Researcher: The target is the putative N-acetyltransferase YvbK from Planctomycetota, possibly just one domain of it: MTITTLMQYTIKLISHTQAPLDLLLEADPSVEKINAYLPHSHCYAAITSINQICGLYVLTPHSSNTIELMNLAVYPDHQKQGIGTTLLKHAIQTARSRHYHTLTLGTGIFGYQLPFYQSLGFTPTYSIPNYFLNHYSKIIYESGKQHHHMTCLSYSLE

The starting design is a 68-residue minibinder: MEPVYFEDLLPVFKEIIKRFDKSLKELRKKGILKEYIAFNFKVKGQNFALTFDIDGDNIEPDFFPAPF

Modelled complex:
């Protein structure tokens, strides 16, 4: 076992105009989709001790009871250091503190695998066949395989 | 290749928390702790994180696989 890094950061609400596009594109390769949801969303960023954004997430309300995690991204240089997991856990607590009953997300957009989300308490609800073929102009890959379907997951906040 | 199971790391995680506890309490008294302090570990090519979540007087440890 080797300690590789020590890192300090805060997670803060930011305006959607402060969310770096290149970071959002790490998780969602569609500028069109990002532009559609970002202005209506709550954006939180992980900020290092030197005031640099290293990761973010985007929550978009759908109703008074349901909010969706639309984007969760960490810059490559900061990946595999637990920031993505911390951001996701923070998003769950943010959705709860904002009094939503359900947090939803779609897999395959963020590059995260279904078993990871299930380990945190998300459960599958439905899949949208050929979602990535029908909604993206580029072929979407996960682990070198063309990604066709989106699995929708939910987390009960109550 | 030998996988590393999270459950096998819990005794090491608990020992690390004990050793850092005094230092974290001292740093909290000085007001220099950030909201999150993360230590990263690599074990047989797998990444893990030990985080401390600072919320007023509370310091909450969390240990988990860090695949991203």
């Amino acid at each position: 076992m080797t300690i590789t890094t020590l890192m300090q950061y805060t997670i803060k609400l930011i305006s959607h105009t402060q969310a770096p596009l290149d970071l959002l594109l790490e998780a969602d390769p569609s500028v069109e989709k990002i532009n559609a949801y970002l202005p209506h969303s709550h954006c939180y960023a992980a900020i290092t001790s030197i005031n640099q954004i290293c990761g973010l997430y985007v929550l978009t309300p759908h109703s008074s009871n349901t909010i969706e995690l639309m984007n969760l991204a960490v810059y490559p240089d900061h990946q595999k250091q637990g920031i993505g997991t911390t951001l996701l856990k923070h998003a769950i607590q943010t959705a709860r503190s904002r009094h939503y009953h359900t947090l939803t997300l779609g897999t395959g957009i963020f590059g995260y695998q279904l078993p990871f989300y299930q380990s945190l308490g998300f459960t599958p609800t439905y899949s949208i066949p050929n979602y990535f073929l029908n909604h993206y102009s580029k072929i979407i890959y996960e682990s070198g395989k063309q990604h066709h379907h989106m699995t929708c997951l939910s987390y009960s906040l109550e | 290749m030998e996988p590393v199971y999270f459950e096998d790391l819990l005794p090491v995680f608990k020992e690390i928390i004990k050793r850092f506890d005094k230092s974290l309490k001292e740093l909290r008294k000085k007001g220099i702790l950030k909201e999150y302090i993360a230590f990263n570990f690599k074990v047989k090519g797998q990444n893990f994180a030990l985080t401390f979540d600072i919320d007023g007087d509370n310091i909450e440890p969390d240990f988990f696989p860090a695949p991203f």

Which site are we looking at?

Modeller: The target's strand from T5 to K12, its K80–G82 loop, and the helical surface around T85, T86, H90 and F116. Every structure and binding effect here is predicted, and none is measured. Each round swaps binder residues in the parent sequence, meaning the best design so far.

Researcher: The first round is Y36E with N40S, in the binder's first strand. The starting design has no reliable pose, so their old contacts are unknown. Does predicted binding improve?

Modeller: Yes, it improves, and this becomes the parent sequence. E36 and S40 form backbone hydrogen bonds with target I11 and M7, pairing strand with strand. E36 also hydrogen-bonds to target H90, and S40 to the target's Q81 backbone. Either swap could be responsible.

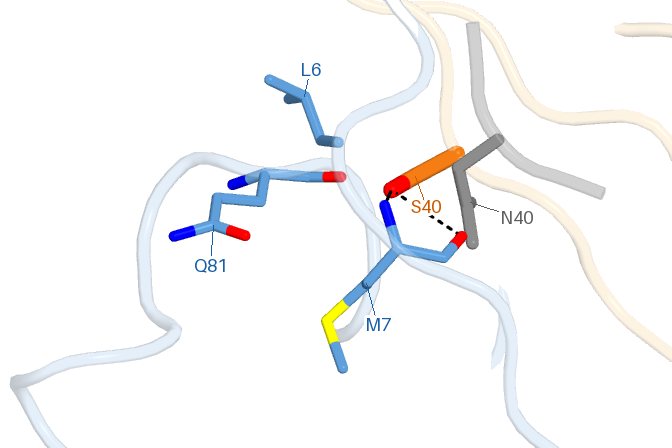
N40S near target M7 and Q81, with the old binder overlaid on the new pose (old side chain gray, new orange, target blue). These views use one predicted model apiece and draw its polar contacts as dashes; the text counts only contacts that most of the models share.

Researcher: Next, L9E and E35L. Binder L9, in the first helix, touches target M1, while E35 hydrogen-bonds to target T10 and forms a salt bridge with K12. Is the variant a stronger binder in the model?

Modeller: No, far weaker, with no dependable pose. Leucine cannot make those polar bonds, and L9E charges a nonpolar contact, so both may contribute.

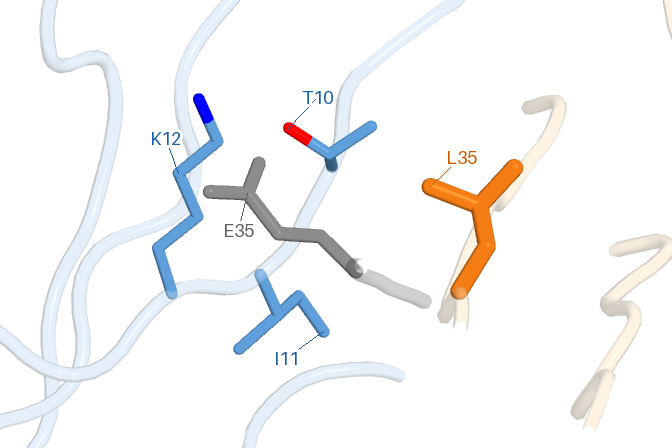
E35L beside target T10, I11 and K12.

Researcher: E35M also replaces that glutamate, alongside F64L in the third strand, where phenylalanine lies against target T85, T86 and K89. Is binding expected to get worse or better?

Modeller: Much worse, most likely, and the placement becomes uncertain. Methionine lacks the charge, and leucine may cover the target helix less well than a flat ring.

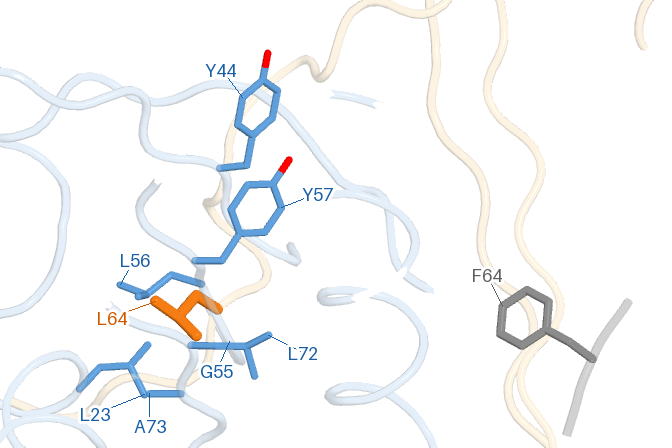
F64L overlaid on the parent pose, with target residues including Y44, Y57 and L72.

Researcher: Say we engineer in A38R and T51I. Binder A38 pairs its backbone with target Y9 and nestles against it; T51, in the second strand, grazes target T86. Gain, loss or no real change?

Modeller: A large predicted loss, with no convincing pose. Arginine may be too bulky where the two strands meet, though T51I could share the blame.

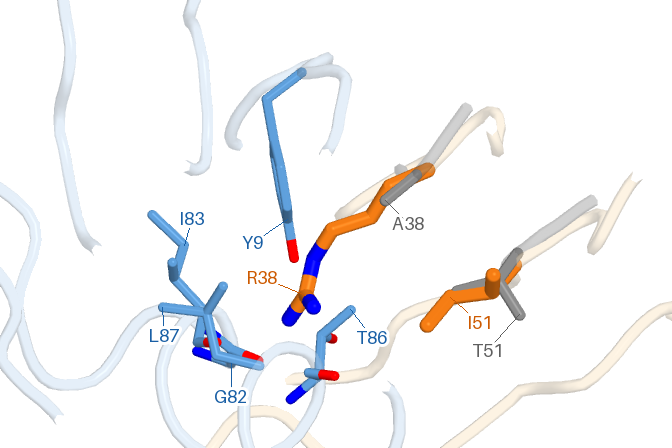
A38R and T51I overlaid on the parent pose, near target Y9, I83 and T86.

Researcher: Binder S40 bonds to the backbones of target M7 and Q81. N47, in the second strand, bonds to the target's K80 backbone and touches Q81. Which direction does binding move with S40N and N47E?

Modeller: Sharply upward in the prediction, so both carry forward. The restored N40 keeps serine's bonds, adds hydrogen bonds to target Y9, T86 and the G82 backbone, and rests against Y9. Its longer amide plausibly bridges strand, loop and helix, although N47E is not separated out. E47 retains only the Q81 contact. Binder E15, I16 and R19 now meet target L6, while the binder's L9, E35 and K42 lose contact with target M1, K12 and T4, respectively.

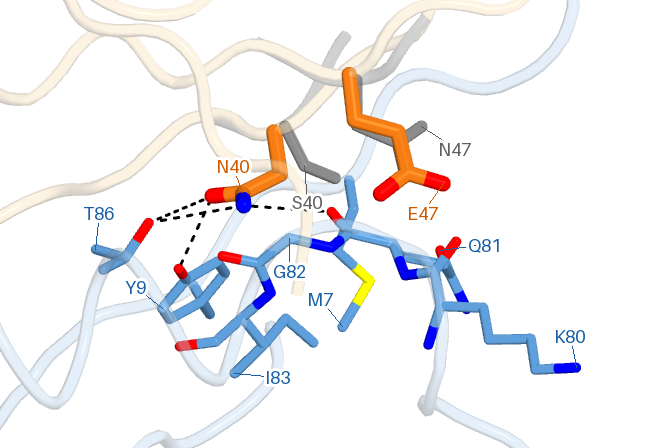
S40N and N47E among target M7, Y9, K80, Q81, G82 and T86.

Researcher: Now R19H and F39M. Both old residues touch target L6, and F39 also reaches Q8. Has computed binding improved?

Modeller: No, it declines steeply, and the model cannot place the binder confidently. Losing the ring at 39 may loosen the packing around target L6, but the histidine could matter too.

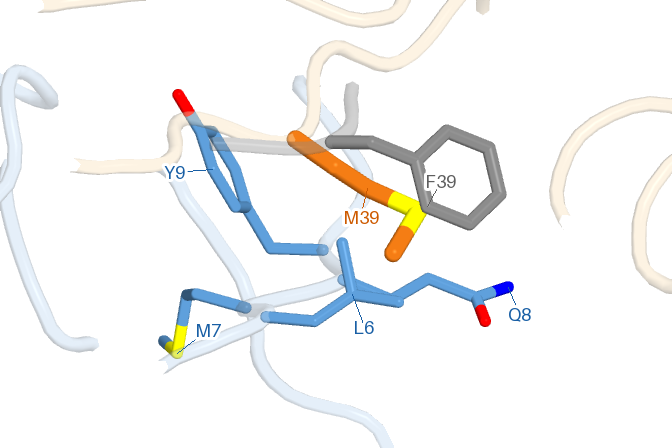
F39M overlaid on the parent pose, beside target L6 through Y9.

Researcher: Take F64I with F68M. Binder F64 covers target T85, T86 and K89. The terminal F68 contacts target Y112 and F116, and its backbone bonds to G84 and T85. Is this predicted to bind more strongly?

Modeller: No, much more weakly, without a trustworthy pose. Two aromatic rings go at once; the resemblance to the F64L round casts suspicion on position 64.

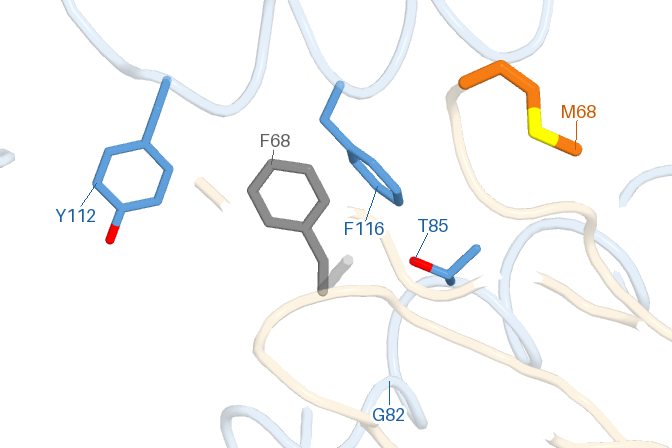
F68M overlaid on the parent pose, near target T85, Y112 and F116.

Researcher: What about E36Y and F68L? Binder E36 pairs with target I11 and hydrogen-bonds to H90, and F68 has the contacts just described. Worse or better?

Modeller: Better, the model suggests, making this the parent sequence. Y36 keeps the backbone pairing and lies against target I11 and H90, while L68 retains only F116. The ring's packing may outweigh the lost hydrogen bonds. Tyrosine's removal was part of the first round's gain, so its value may depend on the other residues.

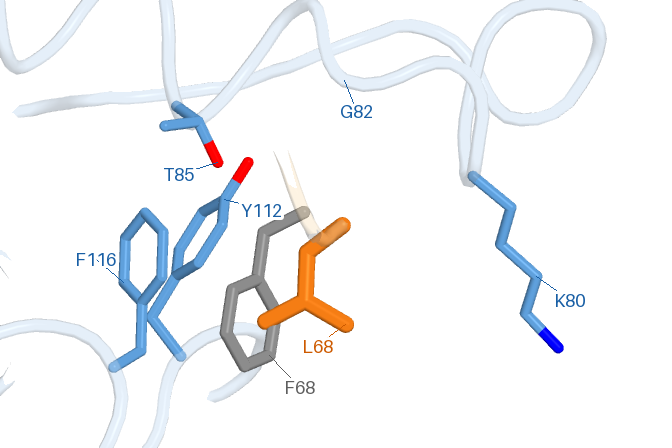
F68L near target T85, Y112 and F116.

Researcher: Suppose we make A38K and F64M, changing the alanine against target Y9 and the ring over target T85, T86 and K89. Gain, loss or no real change?

Modeller: A heavy computed loss, leaving the pose unresolved. Crowding at 38 and a missing ring at 64 would each fit earlier rounds.

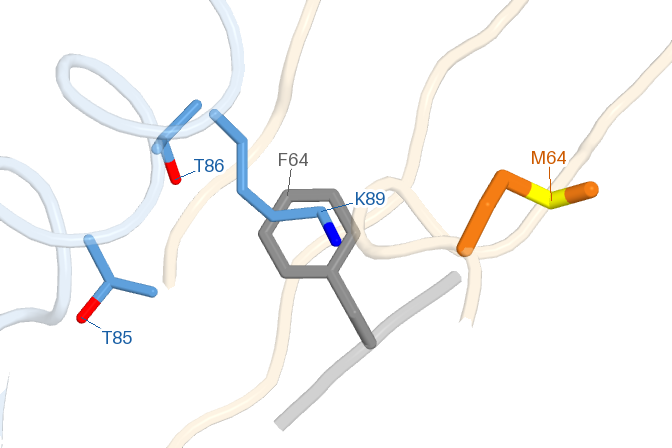
F64M overlaid on the parent pose, with target T85, T86 and K89.

Researcher: Binder E35 now touches just target T10, and I37 only brushes the target's Q8, Y9 and T10. Which way does binding go with E35I and I37K?

Modeller: Far downward, by prediction. I35 still touches target T10 and K37 hydrogen-bonds to Q8, but the pose shifts and binder S23 loses its own bond to Q8. Lysine may be displacing a useful partner.

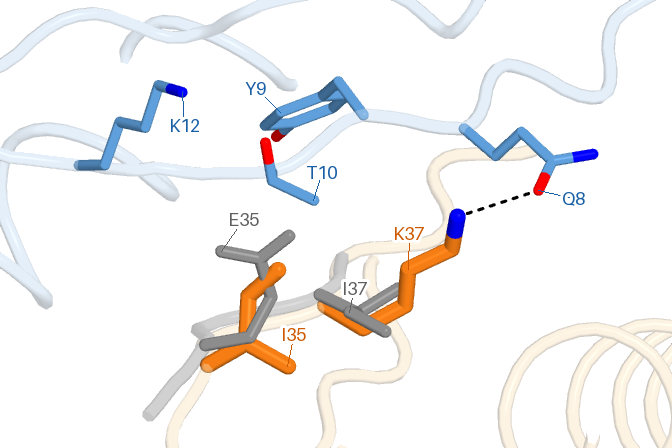
I37K and E35I along target Q8, Y9, T10 and K12.

Researcher: A38Y and L68R replace the residues touching target Y9 and F116, respectively. Does modelled binding improve?

Modeller: No, it falls a long way, and no reliable pose emerges. Tyrosine probably crowds the strand pairing, and arginine may suit the aromatic patch poorly.

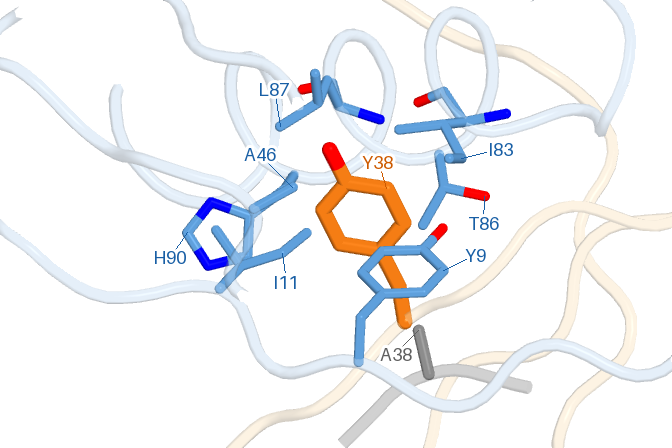
A38Y overlaid on the parent pose, near target Y9, I11, T86 and H90.

Researcher: Then E35R and A38V, at the contacts with target T10 and Y9. Is that a stronger binder?

Modeller: No, it is predicted to be far weaker, with its position in doubt. Even valine may be too large at 38, but reversing the charge at 35, near target K12, could also explain it.

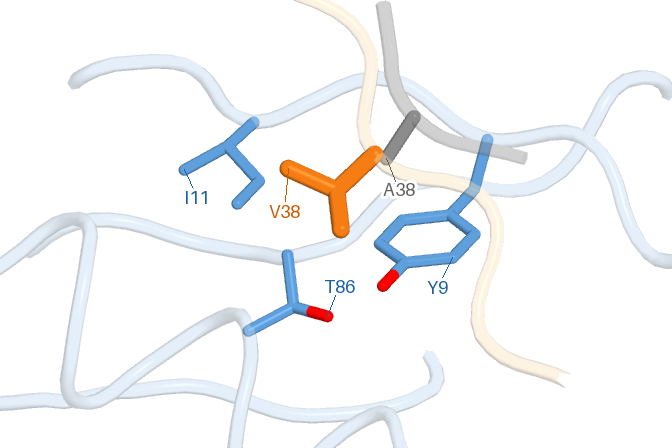
A38V overlaid on the parent pose, with target Y9, I11 and T86.

Researcher: Consider I16Y and P67A. Binder I16 leans on target L6, and P67, in the tail, on target T85. Is the prediction worse or better?

Modeller: Worse, most likely. Y16 still touches target L6, but binder F41 no longer does, perhaps displaced by the larger ring. A67 trades proline's packing for a backbone hydrogen bond to target T85, and may leave the tail floppier.

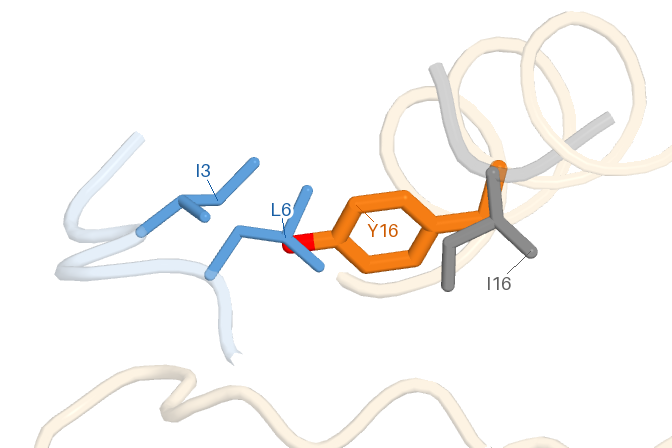
I16Y beside target I3 and L6.

Researcher: Say we introduce R19Q and L68N, where the old side chains meet target L6 and F116. Gain, loss or no real change?

Modeller: No real change is predicted, so the parent sequence stays. Q19 only skims target L6 and Q8, and N68 touches target Y112 instead. Binder I37 gains contact with target Q8, and binder K42 bonds to the target's K80 backbone, which may compensate.

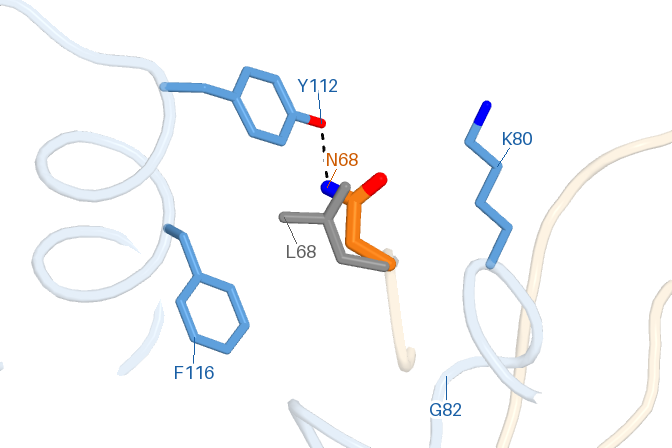
L68N with target K80, G82, Y112 and F116.

Researcher: In the tail, A66 sits against target G82 and T85, and L68 against target F116. Where does binding move with A66Q and L68M?

Modeller: Steeply downward in the model, with no credible pose. Glutamine may not fit so close to the target loop, though methionine at 68 has also appeared in an earlier loss.

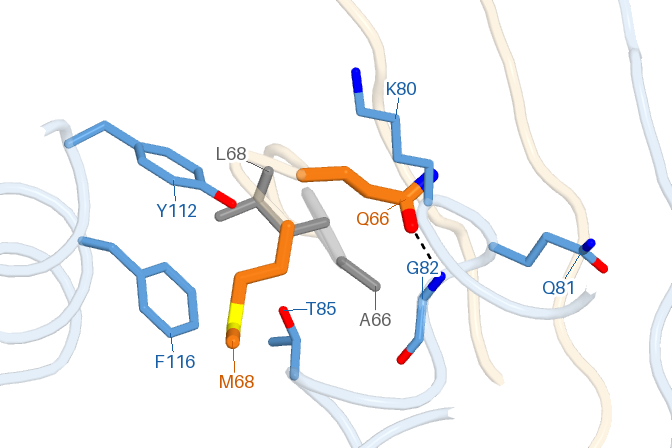
L68M and A66Q near target G82, T85, Y112 and F116.

Researcher: Y36W and P67D alter the ring against target I11 and H90 and the proline against target T85. Does predicted binding improve?

Modeller: No, it declines greatly. W36 keeps tyrosine's contacts, reaches target T86 and hydrogen-bonds to Q93. D67's backbone bonds to target T85, while binder F39 loses target L6. These contacts don't explain so large a drop, though both rounds that replace P67 fare worse.

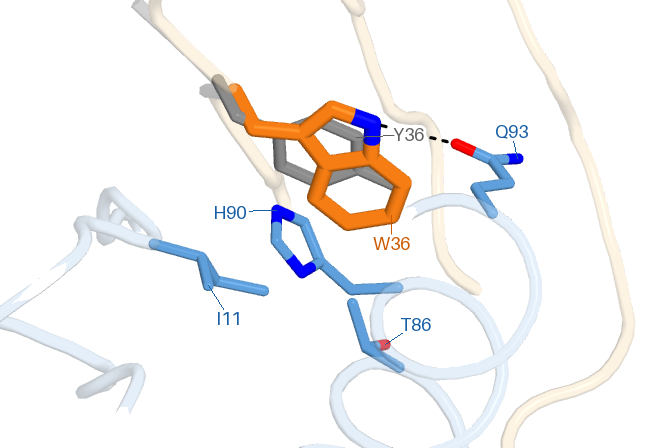
Y36W among target I11, T86, H90 and Q93.

Researcher: Which design is best overall, and what does this target want?

Modeller: The parent sequence from round eight: MEPVYFEDLLPVFKEIIKRFDKSLKELRKKGILKEYIAFNFKVKGQEFALTFDIDGDNIEPDFFPAPL

It has a confident modelled interface and far better predicted binding than the start, yet differs only by N47E and F68L.

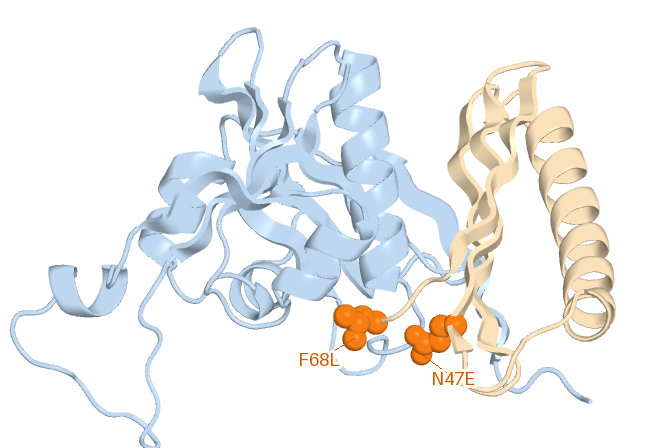
The final complex, with the target pale blue, the binder pale orange and side chains changed from the start as orange spheres.

Modeller: The predictions favor a binder strand whose positions 36, 38 and 40 pair with target I11, Y9 and M7. They favor tyrosine at 36 against target H90, a small alanine at 38, and asparagine at 40 for its hydrogen-bond network. Binder I16, F39 and F41 supply nonpolar cover for target L6, and S23 bonds to target Q8. Along the target's loop and helix, they favor E47 by Q81, an aromatic ring at 64, and compact A66 and P67. Leucine at 68 meets target F116, though that position shows some tolerance.

The changes to avoid appear to be enlarging 38 or 66, removing the rings at 39 or 64, and replacing E35 or P67. Because the swaps come in pairs, each of these preferences remains an inference.